Designing a minibinder for carbon monoxide dehydrogenase subunit G

The surface this binder covers on carbon monoxide dehydrogenase subunit G from Desulfatibacillum is a largely nonpolar helical face beside strands, fringed with charged residues. Every structure and outcome here is a model's prediction rather than a laboratory measurement.

Target: MALKLSLELNETIDLPCDFDKAFDFFMDVNATGKCFTKVEEIKDLGDDKYHYIMAKEGVGKYSVQVEYAAKYSFDRDKGVVEWTPVKGIGNGVCSGKSVITESGGKVKVDFSTTMNLELPLPGLAKPIIKPFVNREFEKSMEQFRDNVIKALS

Starting 72-residue binder: GFLDLDRYPERVVRRAIRRLVRIQVPDARTGGSPQAQRELVELMDFADELEADHARRFGVVLDPERLLREPD

Structure prediction before any mutation:
């Protein structure tokens, strides 16, 4: 019993701080990761690898908890924080990047992420479940934006 | 979350359950394989859990016949 989903999200956030403060924040994986309210725990695996454990959700006997791990790389000169999947951990595969730029005295981040999930739900339910997952993923990004702005204000 | 349905109004949950129940109706006779039968049983178990949760939260027992007649 497996329901497989692919999710993609892109977000641009105007940041109320200078470039170096923004980059330092996004380089701090724990601080930025905690801006997602669904994240319960972030484990530092060493070597710039992190294991995310998301909030458990369920109905009746069906229980879902998303976990994944990613390896981070940082390039301040290009303003890029990038993560790629770490194999063998969890039911999620996540990759993406945050691109921080400064123009005209304004700083912004272009955040992009792709998430592939394998959920312990009936595969035939996918057309009904996918819109709910998409909506929650989008709501998580709205909360992320608000929390990032608050943290950098 | 998406699976934690207490964040959604009754009509949204009802619509999701109707769509789950509706999936099985046209496909009841197409799958002869053990895998296809297993998938349908899993779908029905999931729909049953959502219906039970719906009744617990909203106090309304959903009737599959009436549910299938409702618009999307």
């Amino acid at each position: 019993m497996a329901l497989k989903l692919s999710l993609e999200l892109n977000e641009t956030i105007d940041l109320p701080c200078d470039f170096d403060k923004a980059f330092d924040f996004f380089m701090d994986v724990n601080a930025t990761g905690k801006c997602f309210t669904k994240v319960e725990e972030i484990k530092d695996l060493g070597d710039d690898k992190y294991h995310y454990i998301m909030a458990k959700e369920g109905v009746g006997k069906y229980s879902v908890q998303v976990e994944y791990a990613a390896k981070y790389s940082f390039d301040r000169d290009k303003g890029v924080v990038e993560w790629t999947p770490v194999k063998g951990i969890g039911n999620g595969v996540c990759s993406g990047k945050s691109v921080i730029t400064e123009s005209g005295g304004k700083v912004k981040v272009d955040f992009s992420t792709t998430m592939n999930l394998e959920l312990p739900l009936p595969g035939l339910a996918k057309p009904i479940i996918k819109p709910f997952v998409n909506r929650e993923f989008e709501k998580s990004m709205e909360q992320f934006r608000d929390n990032v702005i608050k943290a950098l204000s | 979350g998406f699976l934690d349905l207490d964040r959604y109004p009754e009509r949204v949950v009802r619509r999701a359950i109707r769509r789950l129940v509706r999936i099985q109706v046209p496909d009841a006779r197409t799958g002869g394989s053990p895998q296809a039968q297993r998938e349908l049983v899993e779908l029905m178990d999931f729909a049953d859990e959502l219906e039970a949760d719906h009744a617990r939260r909203f106090g309304v027992v959903l009737d599959p016949e009436r549910l299938l007649r409702e618009p999307d």

Each trial alters the parent, the best design so far. Changed residues are the binder's, and the partners they touch are the target's.

1. Binder Gly1 grazes target Lys38, Glu57 and Glu136, while Phe2 makes a backbone hydrogen bond to Glu57 and nestles among Val64, Leu119, Leu121, Ile129, Phe132 and Val133. Is Gly1Val/Phe2Arg predicted to bind more strongly than the parent? No, far more weakly. No reliable pose emerges, plausibly because arginine brings charge into a greasy pocket.

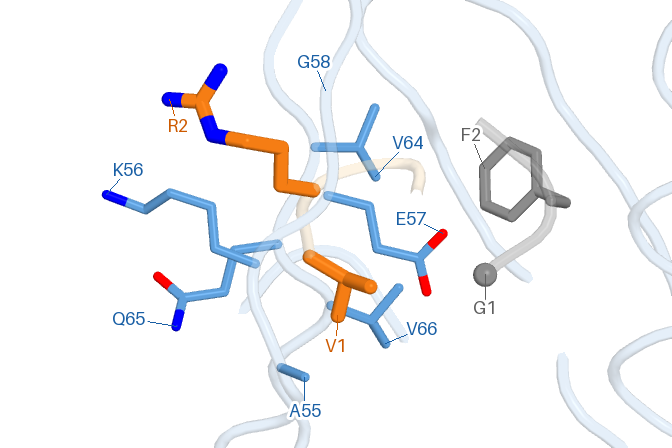
Gly1Val/Phe2Arg overlaid on the parent's pose near target Glu57 and Val64, with old side chains gray, new ones orange and target residues blue. The close-ups each come from a single predicted structure, whose polar contacts are dashed; the text follows the consensus of the predictions, so the two can differ.

2. Binder Leu3 touches Glu57, Gly58, Val64 and Leu121; Ala16 touches Phe132; Phe46 lies against Tyr62, Leu121, Pro122, Ala125 and Ile129. Does Leu3His/Ala16Asn/Phe46Trp help or hinder predicted binding? It hinders greatly, leaving the placement uncertain. Two nonpolar contacts turn polar and a third grows bulkier; any could be responsible.

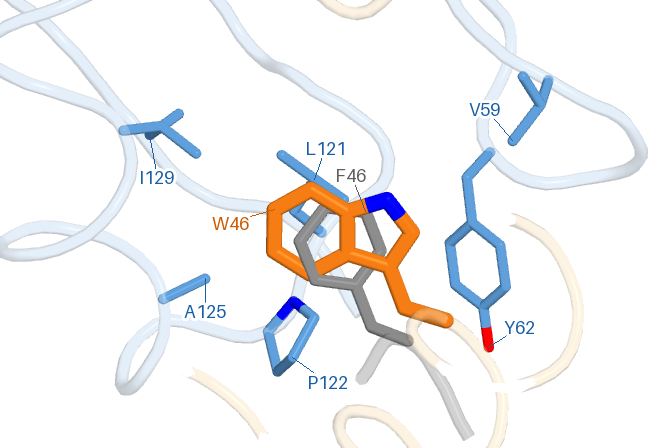
Phe46Trp with target Tyr62, Leu121, Pro122 and Ile129.

3. Binder Pro26 has no steady partner, and Asp53 rests on Val59. Which way does Pro26Asp/Asp53Phe move predicted binding? Upward, making this the new parent. Asp26 makes no lasting contact and Phe53 only brushes Val59, which binder Leu5 now touches. Removing charge beside a valine may help, but the contacts do not clearly explain the gain.

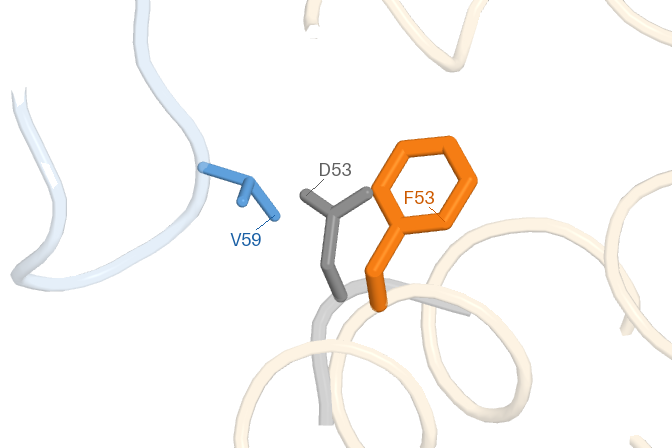
Asp53Phe with target Val59.

4. Binder Phe2 fills its pocket, and Arg7 now forms a salt bridge with Glu136 near the like-charged Lys139. Is Phe2Arg/Arg7Asp expected to bind less well than the parent? Yes, much less well, with no dependable pose. The pocket again loses its ring, and aspartate would probably repel target Glu136.

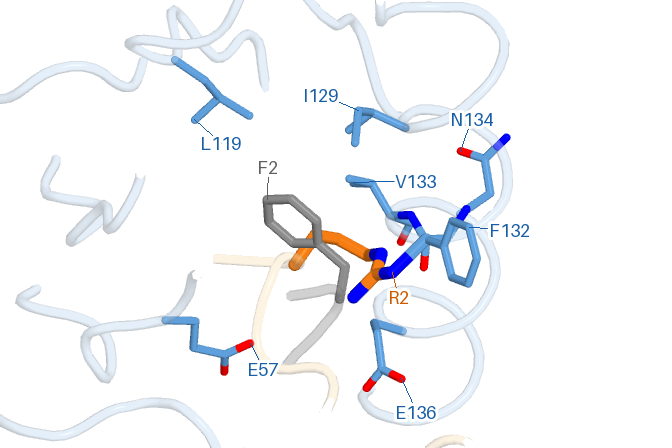
Phe2Arg with target Leu119, Ile129, Phe132 and Val133.

5. Binder Val21 and Arg22 lack steady partners, and Asp27 skims Leu124. Does Val21Tyr/Arg22Tyr/Asp27Leu tend to improve or spoil modelled binding? It spoils it badly, and the pose becomes uncertain. So little direct contact cannot explain this; the binder's own fold may suffer.

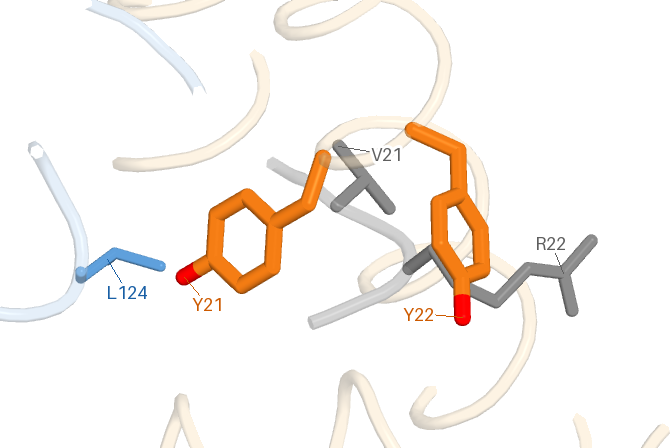
Val21Tyr/Arg22Tyr with target Leu124.

6. Binder Val12 leans on Phe132, Ile23 on Ile128, and Glu49 on Gly60, Lys61 and Tyr62. Is Val12Asp/Ile23Phe/Glu49Ser a stronger binder in the prediction? No, a far weaker one. Asp12 hardly reaches Phe132 and Arg135, Phe23 shifts to Leu124, and Ser49 keeps only Tyr62. Weakened nonpolar cover of the target's helical face is a likely cause.

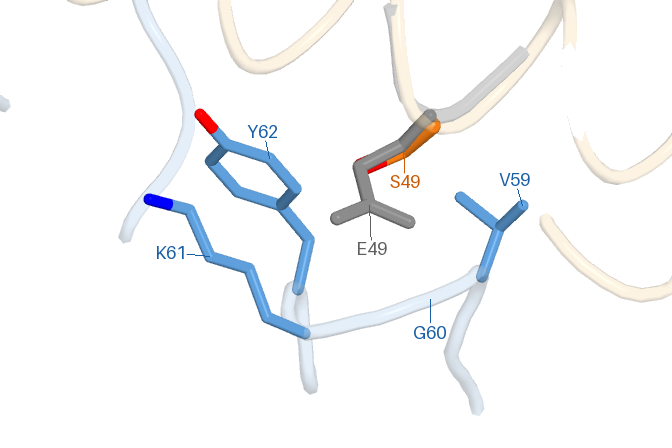
Glu49Ser with target Gly60, Lys61 and Tyr62.

7. Binder Asp45 forms a salt bridge with Lys61, and Phe46 sits against Tyr62, Pro122, Ala125 and Ile129. What is the computed verdict on Asp45Val/Phe46Val? A severe hindrance, with no trustworthy pose. Valine can neither pair with lysine nor fill a ring's space, and two valines may also weaken the binder's helix.

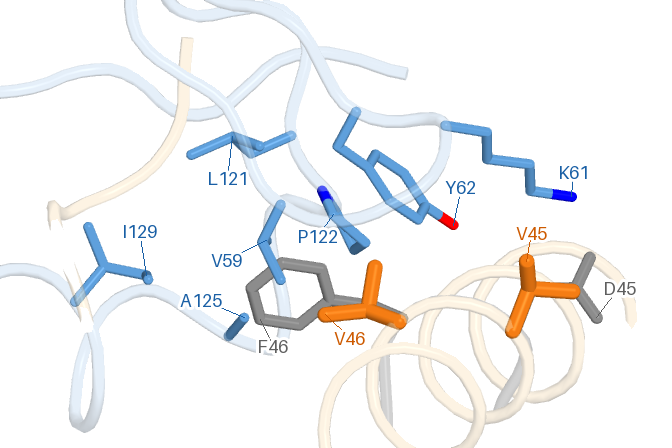
Asp45Val/Phe46Val overlaid on the parent's pose near target Lys61, Tyr62 and Ile129.

8. Binder Phe2 occupies the nonpolar pocket, and Leu5 touches Val59. In which direction does Phe2Lys/Leu5Phe shift predicted binding? Downward. Lys2 touches only Leu117 and Val133 and loses the Glu57 hydrogen bond, while Phe5 moves to Phe132. The new ring may partly compensate for the lost one.

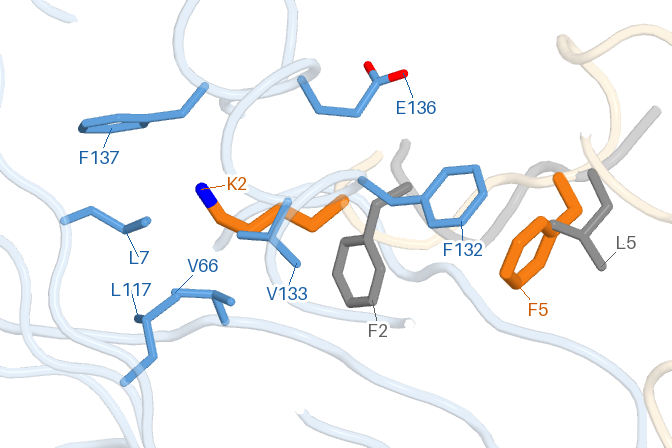
Phe2Lys/Leu5Phe with target Leu117, Phe132 and Val133.

9. Binder Asp45 pairs with Lys61, and Leu50 covers Val59. Does Asp45Gly/Leu50Asn bind less well in the model? Yes, far less well, and it finds no convincing placement. A salt bridge and a nonpolar contact are removed together, and glycine may loosen the helix.

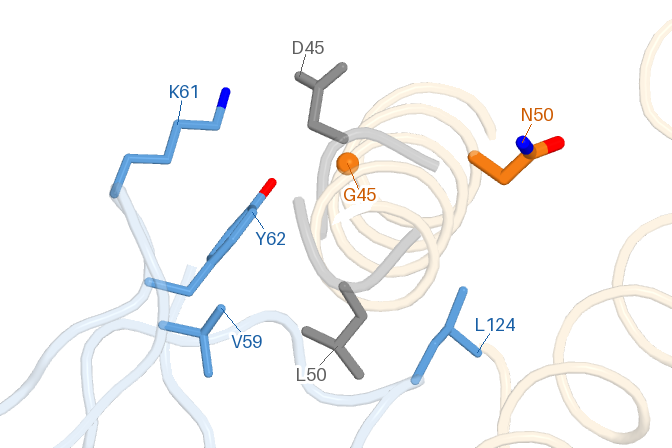
Asp45Gly/Leu50Asn with target Val59, Lys61 and Tyr62.

10. Binder Phe2 sits in its pocket, Arg7 pairs with Glu136, and Ile23 touches Ile128. Is Phe2Thr/Arg7Asn/Ile23Tyr predicted to improve or spoil binding? It spoils it severely, leaving no reliable pose. Threonine is probably too small and polar for the pocket, though the other two changes may share the blame.

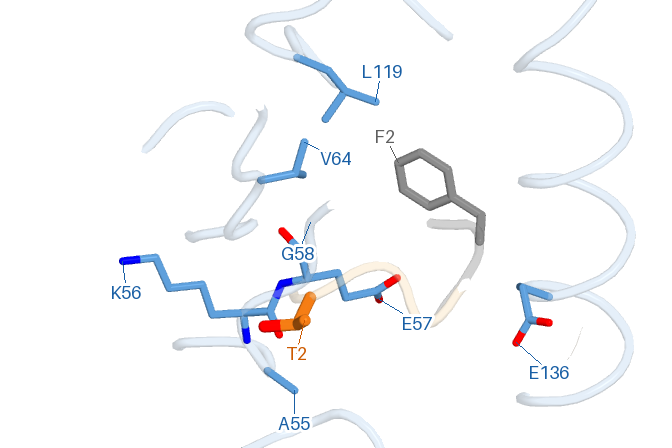
Phe2Thr overlaid on the parent's pose near target Glu57, Val64 and Leu119.

11. Binder Asp4 grazes Glu57, Arg7 pairs with Glu136, and Glu49 lies along Gly60, Lys61 and Tyr62. Is Asp4Glu/Arg7Lys/Glu49Ala expected to bind more strongly? Yes, and it becomes the parent. Glu4 gains a salt bridge with Lys38 and a backbone hydrogen bond to Glu57, Lys7 keeps the Glu136 pairing, and Ala49 touches only Tyr62. Binder Phe46 also regains Leu121. Alanine may favor the helix, but no single change can be credited.

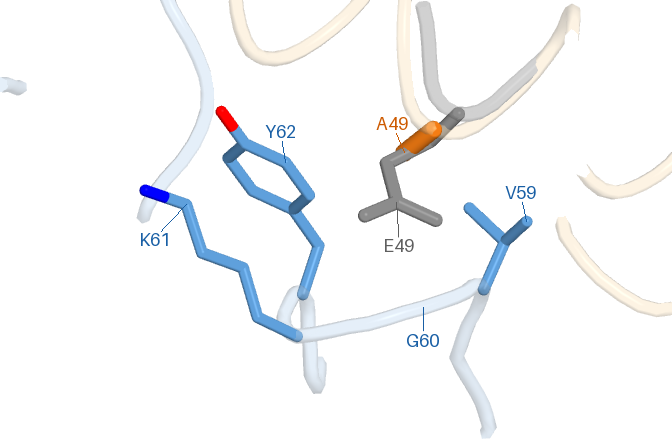
Glu49Ala with target Gly60, Lys61 and Tyr62.

12. Binder Glu4 bonds with Lys38 and Glu57, while Glu51 has no steady partner. Does Glu4Asp/Glu51Leu help or hinder predicted binding? Neither, really, so the parent stays. Asp4 loses both bonds and Leu51 finds no partner, suggesting that those bonds add little.

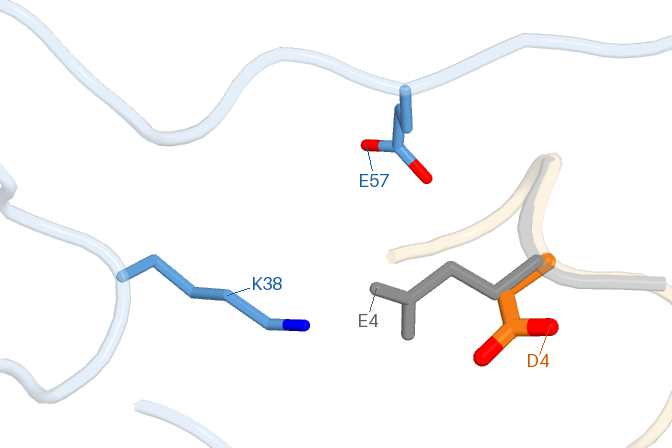
Glu4Asp with target Lys38 and Glu57.

13. Binder Leu5 rests on Val59, and Arg19 on Ile128. Where does Leu5Ile/Arg19Thr take computed binding? Sharply downward. Thr19 still touches Ile128, but Ile5 only skims Gly58 and Val59, and binder Phe2 loses Leu121, Ile129 and Phe132. These changes appear to unseat the ring from a distance.

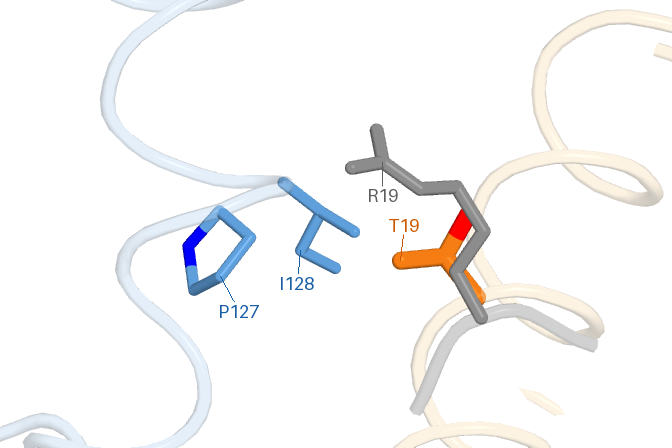
Arg19Thr with target Pro127 and Ile128.

14. Binder Glu4 holds Lys38 and Glu57; Val21 and Val41 make no lasting contact. Is Glu4Asp/Val21Tyr/Val41Ala predicted to bind less well? No, about as well, and the parent is kept. Asp4 just brushes Glu57, while Tyr21 and Ala41 stay clear of the target. Tyr21 is tolerated here, which points toward the other changes in trial 5.

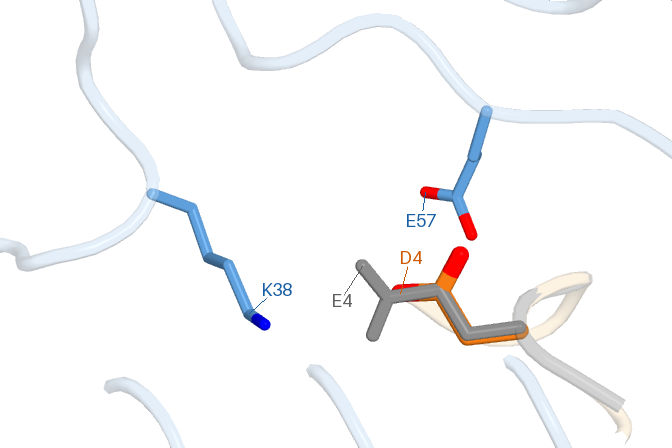
Glu4Asp beside target Lys38 and Glu57.

15. Binder Glu4 has the same two partners, and Ser33, in a loop, has none. Does Glu4Asp/Ser33Gly improve or spoil modelled binding? It seems to do neither, so the parent remains. Gly33 gains no contact and Asp4 again gives up both bonds, hinting that trial 11 owed more to Lys7 or Ala49.

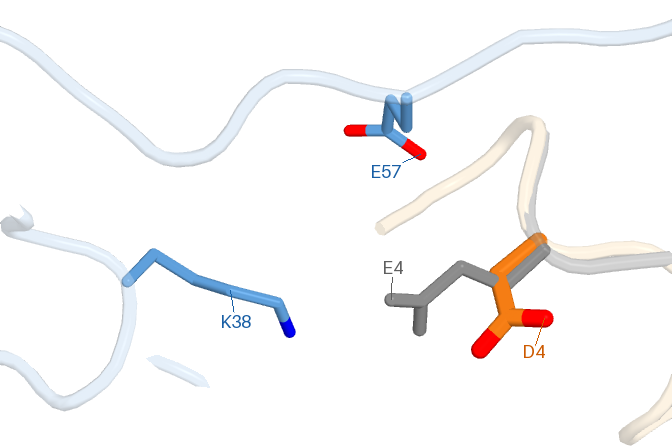
Glu4Asp near target Lys38 and Glu57.

16. Binder Lys7 pairs with Glu136 near Lys139, and Met44 has no steady partner. Is Lys7Arg/Met44Glu a stronger binder by prediction? No, weaker. Arg7 loses the salt bridge but stays near Lys139, and binder Phe2 slips off Ile129 and Phe132. Arginine made that bridge in an earlier parent, so Glu44, though it makes no steady contact, may contribute indirectly.

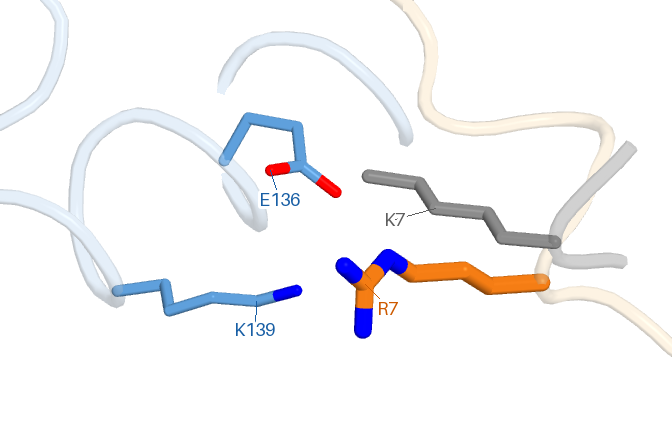
Lys7Arg with target Glu136 and Lys139.

17. Binder Ala16 touches Phe132, and Asp45 pairs with Lys61. Is Ala16Leu/Asp45Gly a help or a hindrance to predicted binding? A hindrance. Leu16 keeps Phe132, Gly45 loses the salt bridge, and binder Phe2 loses Ile129 and Phe132, perhaps crowded by the leucine. A pose survives with Gly45, suggesting that Leu50Asn contributed to the larger loss in trial 9.

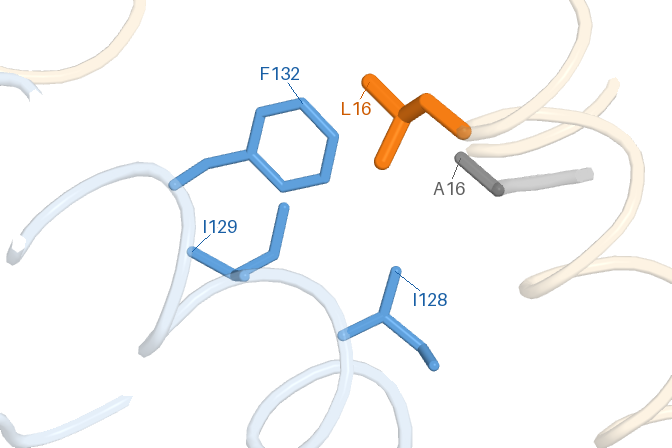
Ala16Leu with target Ile128, Ile129 and Phe132.

The best design comes from trial 11 and carries Asp4Glu/Arg7Lys/Pro26Asp/Glu49Ala/Asp53Phe. It is predicted to bind far better than the start, with a confidently modelled interface.

Final binder: GFLELDKYPERVVRRAIRRLVRIQVDDARTGGSPQAQRELVELMDFADALEAFHARRFGVVLDPERLLREPD

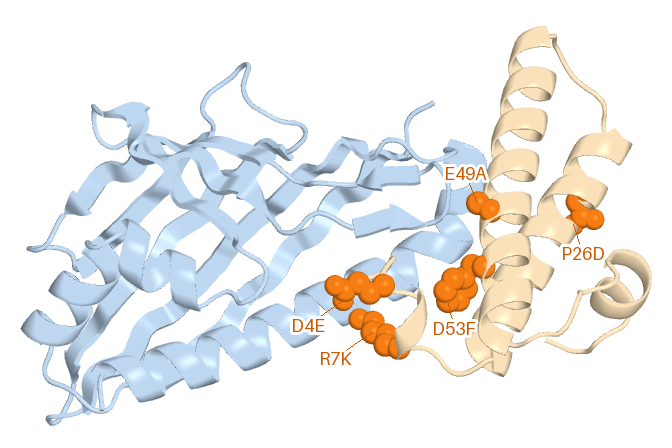
The final complex, with the target pale blue, the binder pale orange and side chains that differ from the start as orange spheres.

The predictions favor two aromatic anchors on the binder: Phe2 in the pocket around target Val64, Leu119, Ile129 and Phe132, and Phe46 between target Tyr62 and Ala125. Every variant replacing either fares worse, though always alongside other changes. Around them, the predictions favor modest nonpolar side chains: binder Val12 and Ala16 on target Phe132, Leu20 and Ile23 on Ile128, Leu5 and Leu50 on Val59, and Ala49 on Tyr62.

Charge appears to belong at the rim, with binder Lys7 facing target Glu136 and binder Asp45 facing target Lys61, while binder position 4 accepts either acid. The predictions argue against polar or charged groups on the nonpolar patches, against resizing the anchors, and against changes that pull binder Phe2 away from target Ile129 and Phe132.